Substitutions in a minibinder against a Streptomyces FadR-family regulator

The target is a DNA-binding transcriptional regulator of the FadR family from Streptomyces, possibly just one domain of it. Its site is a mostly helical surface that mixes hydrophobic and charged side chains.

Target sequence: MTPPPRLAPAAPEAGAAGGRDAYAGRGVHKSAVEAIARRIFDGTYEEGGTLDLPQLMAELDVSQTVLREAIKVLTAKGLLDARQKRGTFVRPRDDWNLLDADVLRWKLASGAPHDFFSDLFALRRAIEPASAALAAAHRTDEDLAALDAALAAMASYDNDPVLAVRADASFHLALLRASGNRFFSQLHRVIIPALIARDREVHAKPHDDPYPEHAAVVERIRDGDPDGAHEAMVRLLDLSMRDHP

Starting binder, 93 residues: MPKLTLKDLQKYIEQVPEQNREPVKSFFEKVKKVVEKAGIDPSKVEVLAFKIIVDEDDNVLLLGLKIKIGDDIYYAWQLAGSPKLSVEKKESS

A model of the two together, with the target as the first chain:
Amino acid sequence: MTPPPRLAPAAPEAGAAGGRDAYAGRGVHKSAVEAIARRIFDGTYEEGGTLDLPQLMAELDVSQTVLREAIKVLTAKGLLDARQKRGTFVRPRDDWNLLDADVLRWKLASGAPHDFFSDLFALRRAIEPASAALAAAHRTDEDLAALDAALAAMASYDNDPVLAVRADASFHLALLRASGNRFFSQLHRVIIPALIARDREVHAKPHDDPYPEHAAVVERIRDGDPDGAHEAMVRLLDLSMRDHP
Amino acid sequence: MPKLTLKDLQKYIEQVPEQNREPVKSFFEKVKKVVEKAGIDPSKVEVLAFKIIVDEDDNVLLLGLKIKIGDDIYYAWQLAGSPKLSVEKKESS
């Protein structure tokens, strides 16, 4: 079972290791993965370009074993491949697993273009209104409490951009989980980072108070009104896109 | 209790989990450089809060500092790993 997502306070919370994979307990392997990924996303390594492994070992000051493990991680994410006679190379951009949370994080950090965010908005518009409708049909007291807590955070943030982003992310996370659909819930791995990155581009003080539209969604869910929850969520998303053209 | 300043933030790097030390260190250095470029001594900049958002694997996604310079409050924030730093002055009442 996937552990629940966490949105940390001022200091990082102690976290679950990333599924006890090649990263666990070895910061040097994670550092190598992050360094190579950065070079792929900032364009230092071009699509189809071959990596010079001896040079990379020297630049990163890592052993052959550490580099090989880092390459395996990036290969599993669809960024690299290795072929006899070709070596290790960057795969075509279409092969990159953008649904992998690390790949998405790296892409967003590198400065994703507007059409990338348009694709993410289209995903949100397909999934989040459906999540609201399902939540209205299946709502539990726990689901409503999480949504109410996110609304309370929206009413009380101190114009702090990080607190504003946290409140918004917490709302959409609670919404996805309230759907009762495991696949919709798992889409938080894509949707939440996208929200955070998009909100960094928006002014810290939007002209419109976000609370009324978010509250309207929660009230339709509380009333057990699937069609009303769907419509309220569409309206919320359309207003959010207006504020971030 | 002594005021925490931008100069003091290096002490906190050792408390940051290894996986997040580089992005946090980079963020603190960028904020310090912006303040220095504005002609302000980092030791005169009080840190009121340091906040982060992390993913399920504890990778930092967003970093923020709330700082005070004289009577003015500012928010500095950055998507972790991004070259772009955002800074905004809180309107005083």

The binder's strands lie against target P161, V162, L163, V165 and I196, with target D158, D160, R166 and R200 around them. Everything said here about structure and binding is computed, not measured. Each variant is built on and compared with the template, the best design so far. Substitutions are always in the binder.

Variant 1 is Y75H+S82W. Y75 lies against target N159, D160 and P161 and hydrogen-bonds to the D158 backbone, while S82 grazes target A109 and R200. Predicted affinity is much lower. No reliable pose emerges, so poorer packing by histidine cannot be separated from crowding by tryptophan.

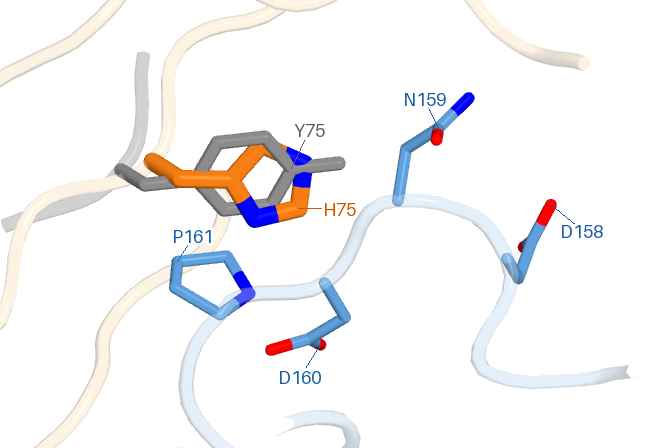
Y75H beside target D158 to P161, with the old side chain gray, the new one orange and target residues blue. Dashes in these pictures mark polar contacts in a single prediction; some don't hold up in repeat predictions, and the text doesn't count them.

Variant 2 is Q19F+K51H+D72W+Y75F. Q19 touches target K30, K51 pairs with target D160 and touches L163, D72 has no lasting contact, and Y75 sits as before. The set is predicted to strengthen binding greatly and becomes the template. In a shifted pose, F19 packs against target K30 and S31, adding a backbone hydrogen bond to S31. H51 hydrogen-bonds to target D160 and touches P5, V162 and L163. F75 keeps the packing without the hydroxyl, and W72 stays off the target. Broader ring packing may explain the gain, though no substitution is isolated.

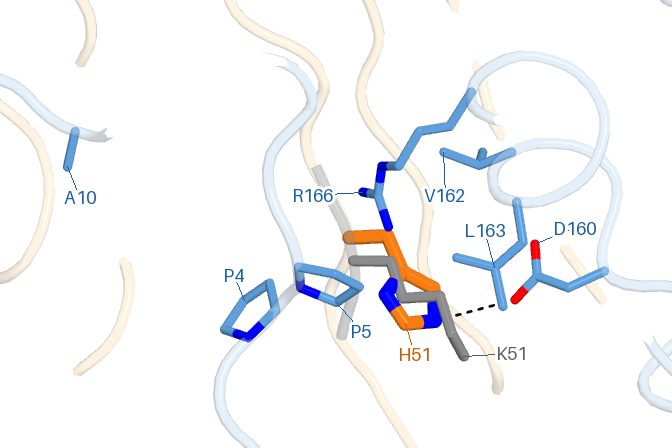
K51H near target D160, V162 and L163.

Variant 3 is L61Y+P83W+S86D+E88D. L61 rests on target R105, P83 grazes target A109, S86 is free of the target, and E88 touches target A204. Predicted affinity falls sharply. Y61 reaches target L108, P193 and I196, but the binder moves and F19 leaves target K30 and S31. The larger side chains may pull the binder from a better arrangement.

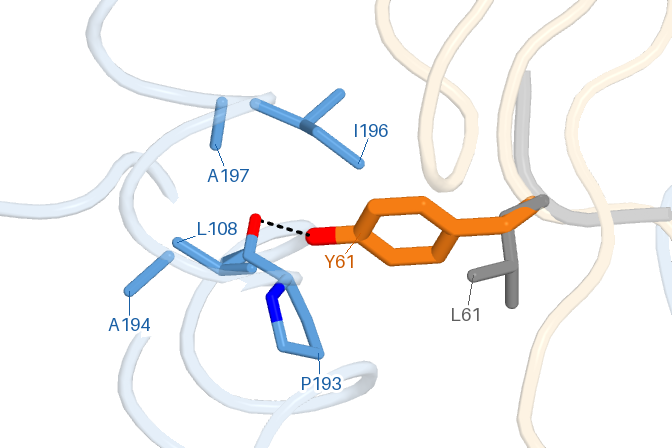
L61Y near target L108, P193 and I196, with the old binder laid onto the new pose.

Variant 4 is H51E+I52A+V54E+L63A. H51 contacts target D160, V162 and L163, the I52 backbone bonds to target R166, and V54 and L63 only brush the target. Predicted affinity is about unchanged, and the template stays. E51 still touches target V162 and L163 and forms a salt bridge with R166, which may replace the lost bond to D160. A52 keeps the backbone bond.

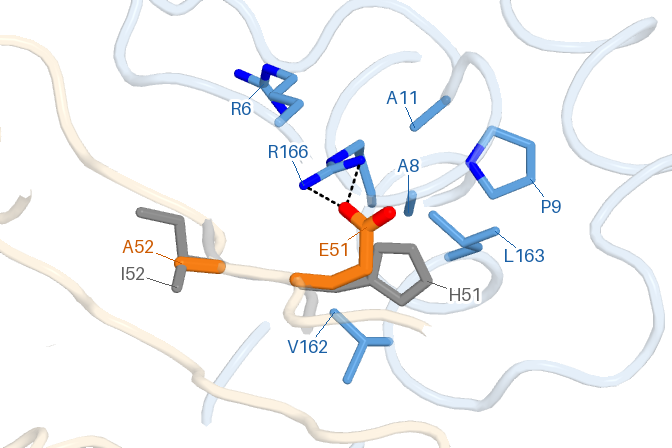
H51E and I52A near target V162, L163 and R166.

Variant 5 is D58V+F75Y+W77V. D58 grazes the target's N-terminal stretch, F75 covers target N159 to P161, and W77 lies on target P161, V162 and R200. The predictions show little difference in binding, so the template holds. V77 keeps tryptophan's partners and Y75 still covers target D160 and P161, suggesting some latitude in these hydrophobic side chains.

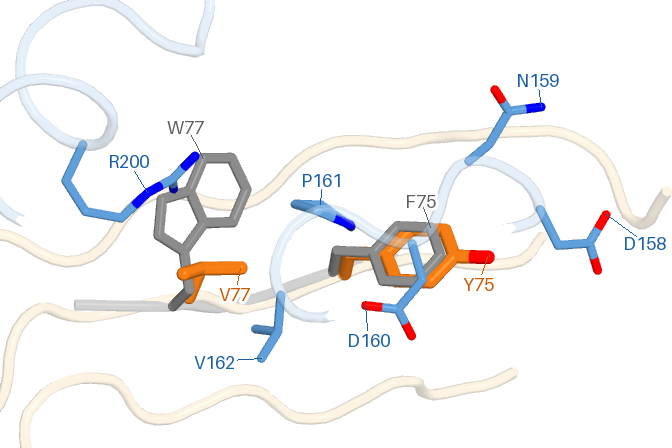
W77V and F75Y near target D160, P161, V162 and R200.

Variant 6 is F19D+L48W+A80L. F19 holds target K30 and S31, L48 has no regular partner, and A80 skims target A109. These substitutions are predicted to weaken binding greatly. D19 touches target R26 instead, and binder E22 and W77 lose target R38 and P161, respectively. A small carboxylate probably cannot replace the ring's packing, though the other substitutions may contribute.

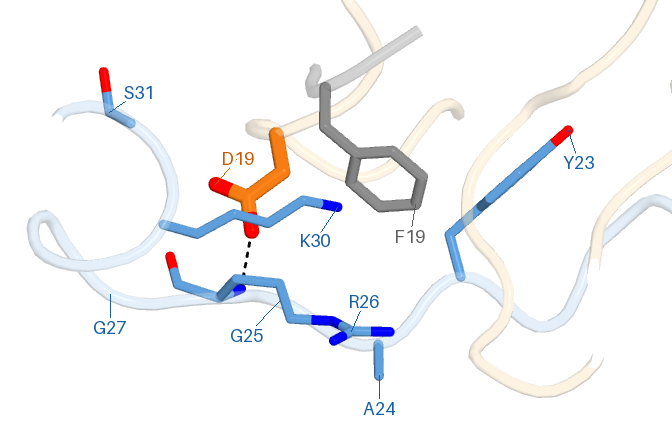
F19D near target R26, K30 and S31.

Variant 7 is L4R+F19M+F50W+E56Q. L4 and F50 make little or no target contact, F19 sits on target K30 and S31, and E56 bonds to target H188 and pairs with R189. Predicted affinity is lower. M19 only skims target Y23 and K30, while Q56 keeps a hydrogen bond to target R189 without the charge pairing. Looser packing at 19 is one plausible cause.

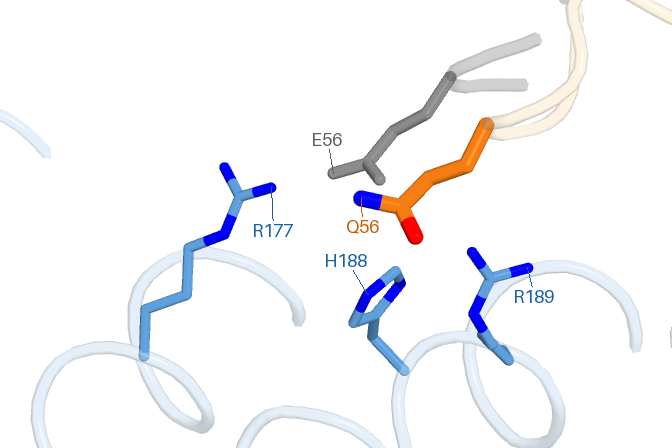
E56Q near target H188 and R189, with the old binder laid onto the new pose.

Variant 8 is F50M+I53F+E56W+G64I. I53 packs against target V162, V165 and R166, E56 engages target H188 and R189, and F50 and G64 graze target P4 and V162, respectively. The result is a steep drop in predicted affinity, with no dependable pose. Added bulk at 53 and 64 could crowd target V162, but that is a guess.

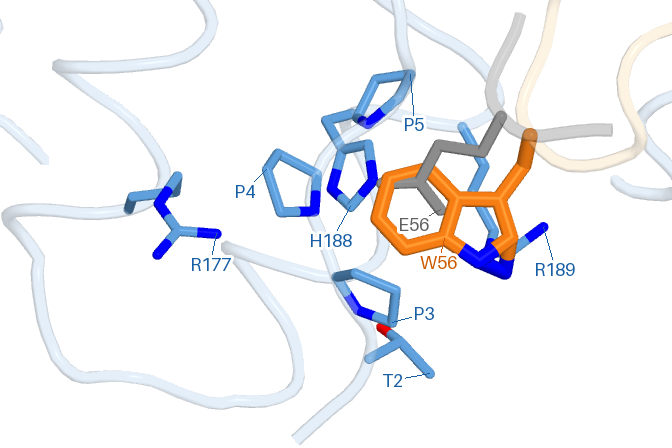
E56W near target H188 and R189.

Variant 9 is K66D+L79D. K66 lies at the edge of target D158 and D160, and L79 touches target A197. Binding is predicted to be much weaker, and the complex cannot be modelled with confidence. D66 would face like charges and D79 would put a charge against a nonpolar surface, so either could be responsible.

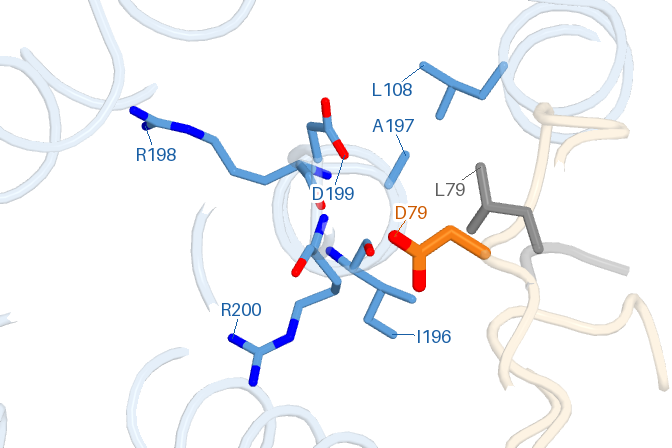
L79D near target L108, I196 and A197, with the variant laid onto the template's pose.

Variant 10 is V34A+S86L. Neither old residue touches the target consistently. Predicted affinity is higher, making this the template. L86 packs against target R200 and E201, and binder L62 and W77 gain target R200 and A204, respectively. Leucine probably suits the aliphatic stems of those charged residues, although A34, still off the target, could act indirectly.

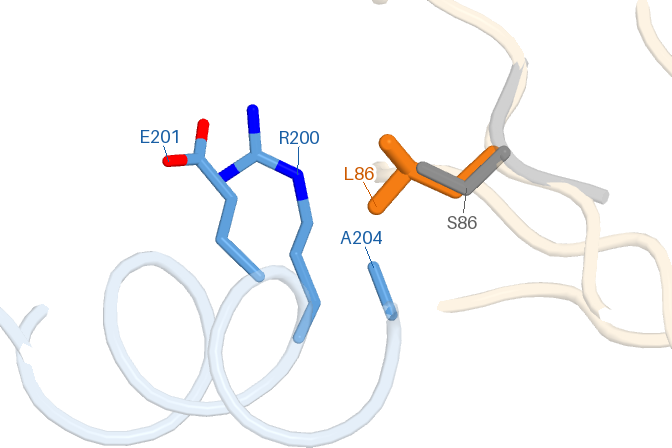
S86L near target R200, E201 and A204.

Variant 11 is Y12K+A34E+A49D+L65W. None of the old residues has a stable target contact. The combination is predicted to weaken binding. K12 merely brushes target L7 and the others stay clear, so the contacts offer no explanation. The binder's own fold may be disturbed.

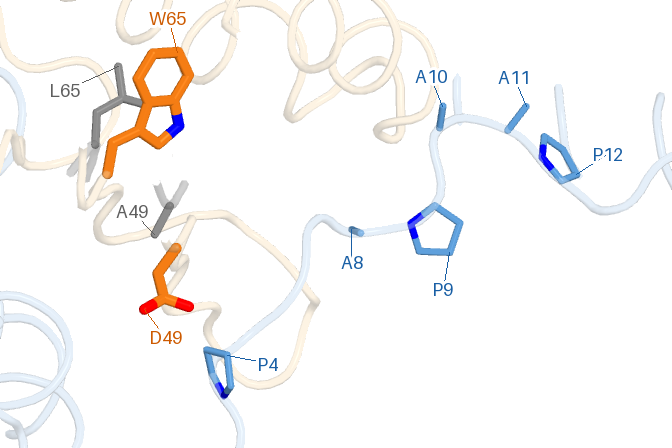
A49D and L65W with target P4 and A8 to P12.

Variant 12 is L65Q+Y74V, at strand positions without lasting target contact. Predicted affinity goes down. The new residues also miss the target, yet binder I53 loses target V165 and W77 loses target H203. L65 and Y74 may support the sheet that presents those side chains.

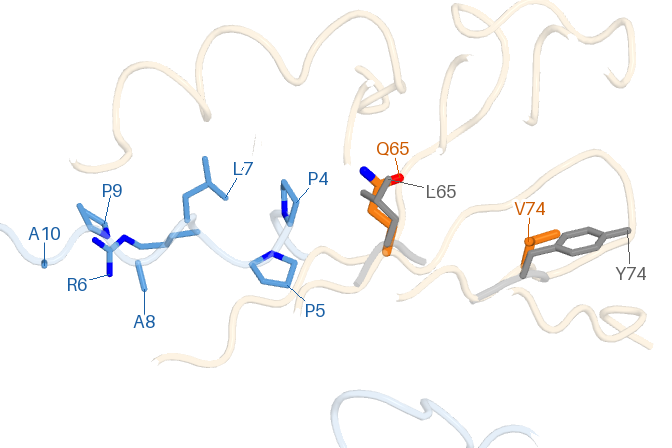
Y74V and L65Q with target P4 to A10.

Variant 13 is Y12A+D55F. Y12 is off the interface, while D55 pairs with target R105 close to the like-charged D102. The pair is predicted to weaken binding. F55 reaches target H188, R189, I192 and P193, but the salt bridge goes and binder I53 loses target V165. The new packing apparently does not repay these losses or the removal of Y12.

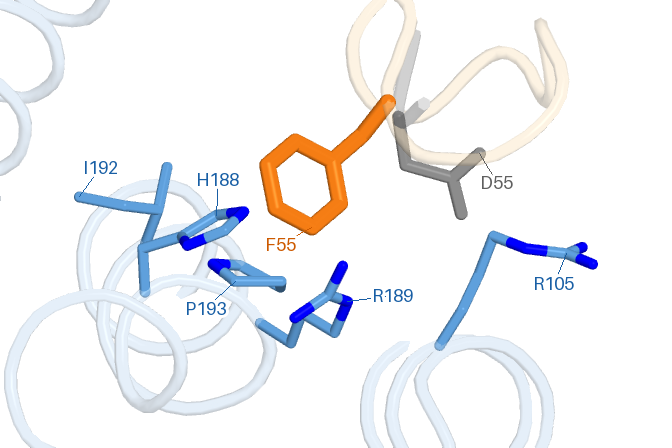
D55F near target R105, H188, R189 and P193.

Variant 14 is Q15E+K84D+E88R. Q15 has no regular partner, K84 pairs with target E201, and E88 grazes target P161 and H203. This set is predicted to strengthen binding and becomes the template. R88 packs against target P161 and hydrogen-bonds to N159 and to the backbones of N159 and H203. Binder K90 regains a salt bridge with target D158. Since E15 and D84 make no lasting contact, arginine's reach and hydrogen-bond donors are the likeliest explanation.

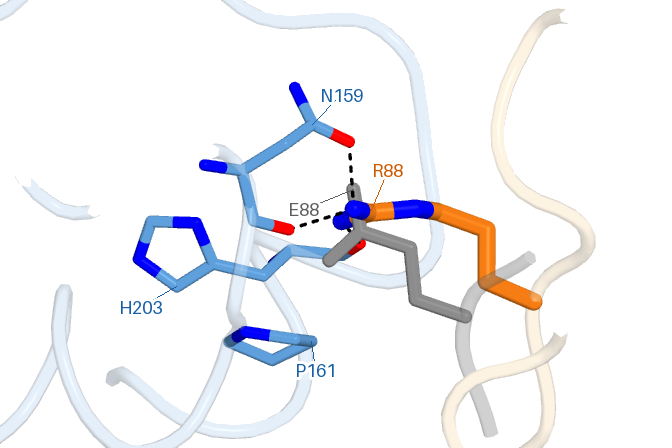
E88R near target N159, P161 and H203.

Variant 15 is F19H+E56D+F75Y+W77L. F19 holds target K30 and S31, E56 pairs with target R189, and F75 covers target N159 to P161. W77 now spans target P161, V162, H203 and A204 and bonds to the R200 backbone. Predicted affinity is far lower. D56 and Y75 preserve their contacts, but H19 keeps only target K30 and L77 only target P161 and V162. Valine was tolerated at 77 earlier, so either position 19 matters more or tryptophan has gained importance in this template.

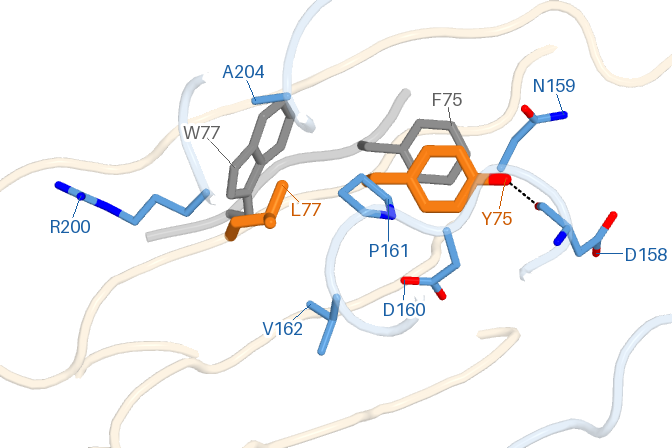
W77L and F75Y near target D158 to V162, R200 and A204.

Variant 16 is F50V+K66L. F50 has no consistent target contact, and K66 forms a salt bridge with target D158. Weaker binding is predicted. V50 and L66 barely reach the target, and binder K90 also loses target D158. Leaving that acid unpaired is a plausible cost, as is removing the ring at 50.

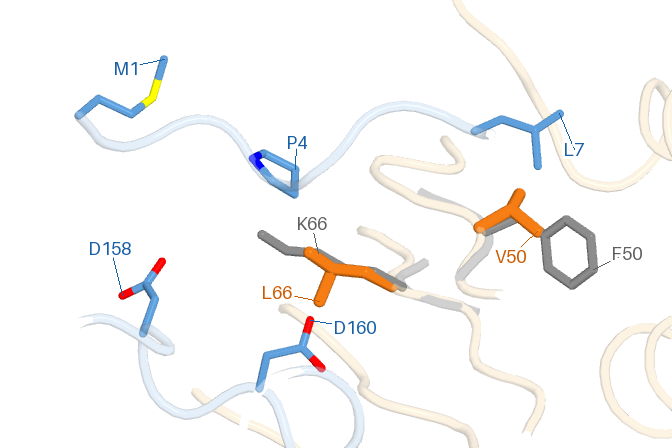
F50V and K66L near target L7, D158 and D160.

Variant 17 is I52A+E56L. I52 now lacks a steady partner, and E56 pairs with target R189. Predicted affinity hardly moves, and the template is kept. L56 only grazes target H188, and binder K90 loses target D158. Both salt bridges seem dispensable here, which suggests that earlier losses involving position 56 were not simply due to losing its charge.

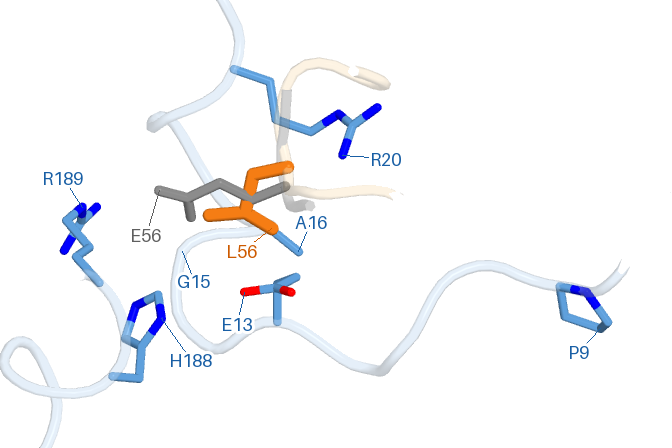
E56L near target H188 and R189.

The best design is variant 14, with far higher predicted affinity than the start. It carries Q15E+Q19F+V34A+K51H+D72W+Y75F+K84D+S86L+E88R.

Final binder: MPKLTLKDLQKYIEEVPEFNREPVKSFFEKVKKAVEKAGIDPSKVEVLAFHIIVDEDDNVLLLGLKIKIGDWIYFAWQLAGSPDLLVRKKESS

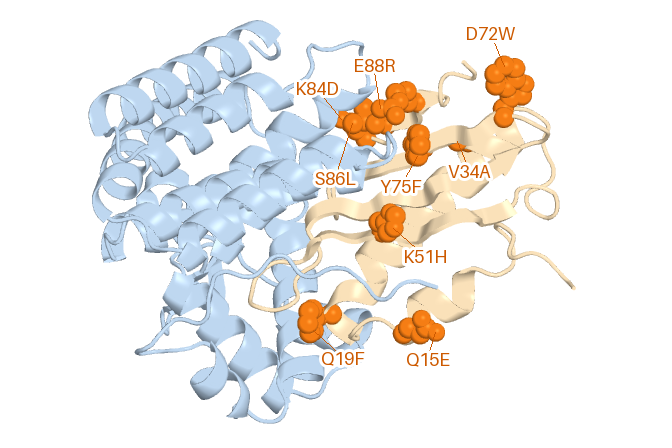
The final complex, with the target pale blue, the binder pale orange and side chains that differ from the start as orange spheres.

The predictions favor a hydrophobic sheet face, with binder I53, L62, F75 and W77 covering target P161, V162 and V165, and L79 against target L108 and A197. Around it they favor phenylalanine at 19 on target K30 and S31, leucine at 86 along target R200 and E201, arginine at 88 bridging target N159 and H203, and lysine at 66 beside target D158. Position 51 accepts histidine or glutamate, and 56 need not be charged.

Because every variant combines substitutions, these assignments are inferences. The predictions argue against acids at 66 and 79, against replacing F19, and against extra bulk at 53, 55, 61 and 64. They also call for care with binder Y12 and L65, which stay off the target but may hold the fold together.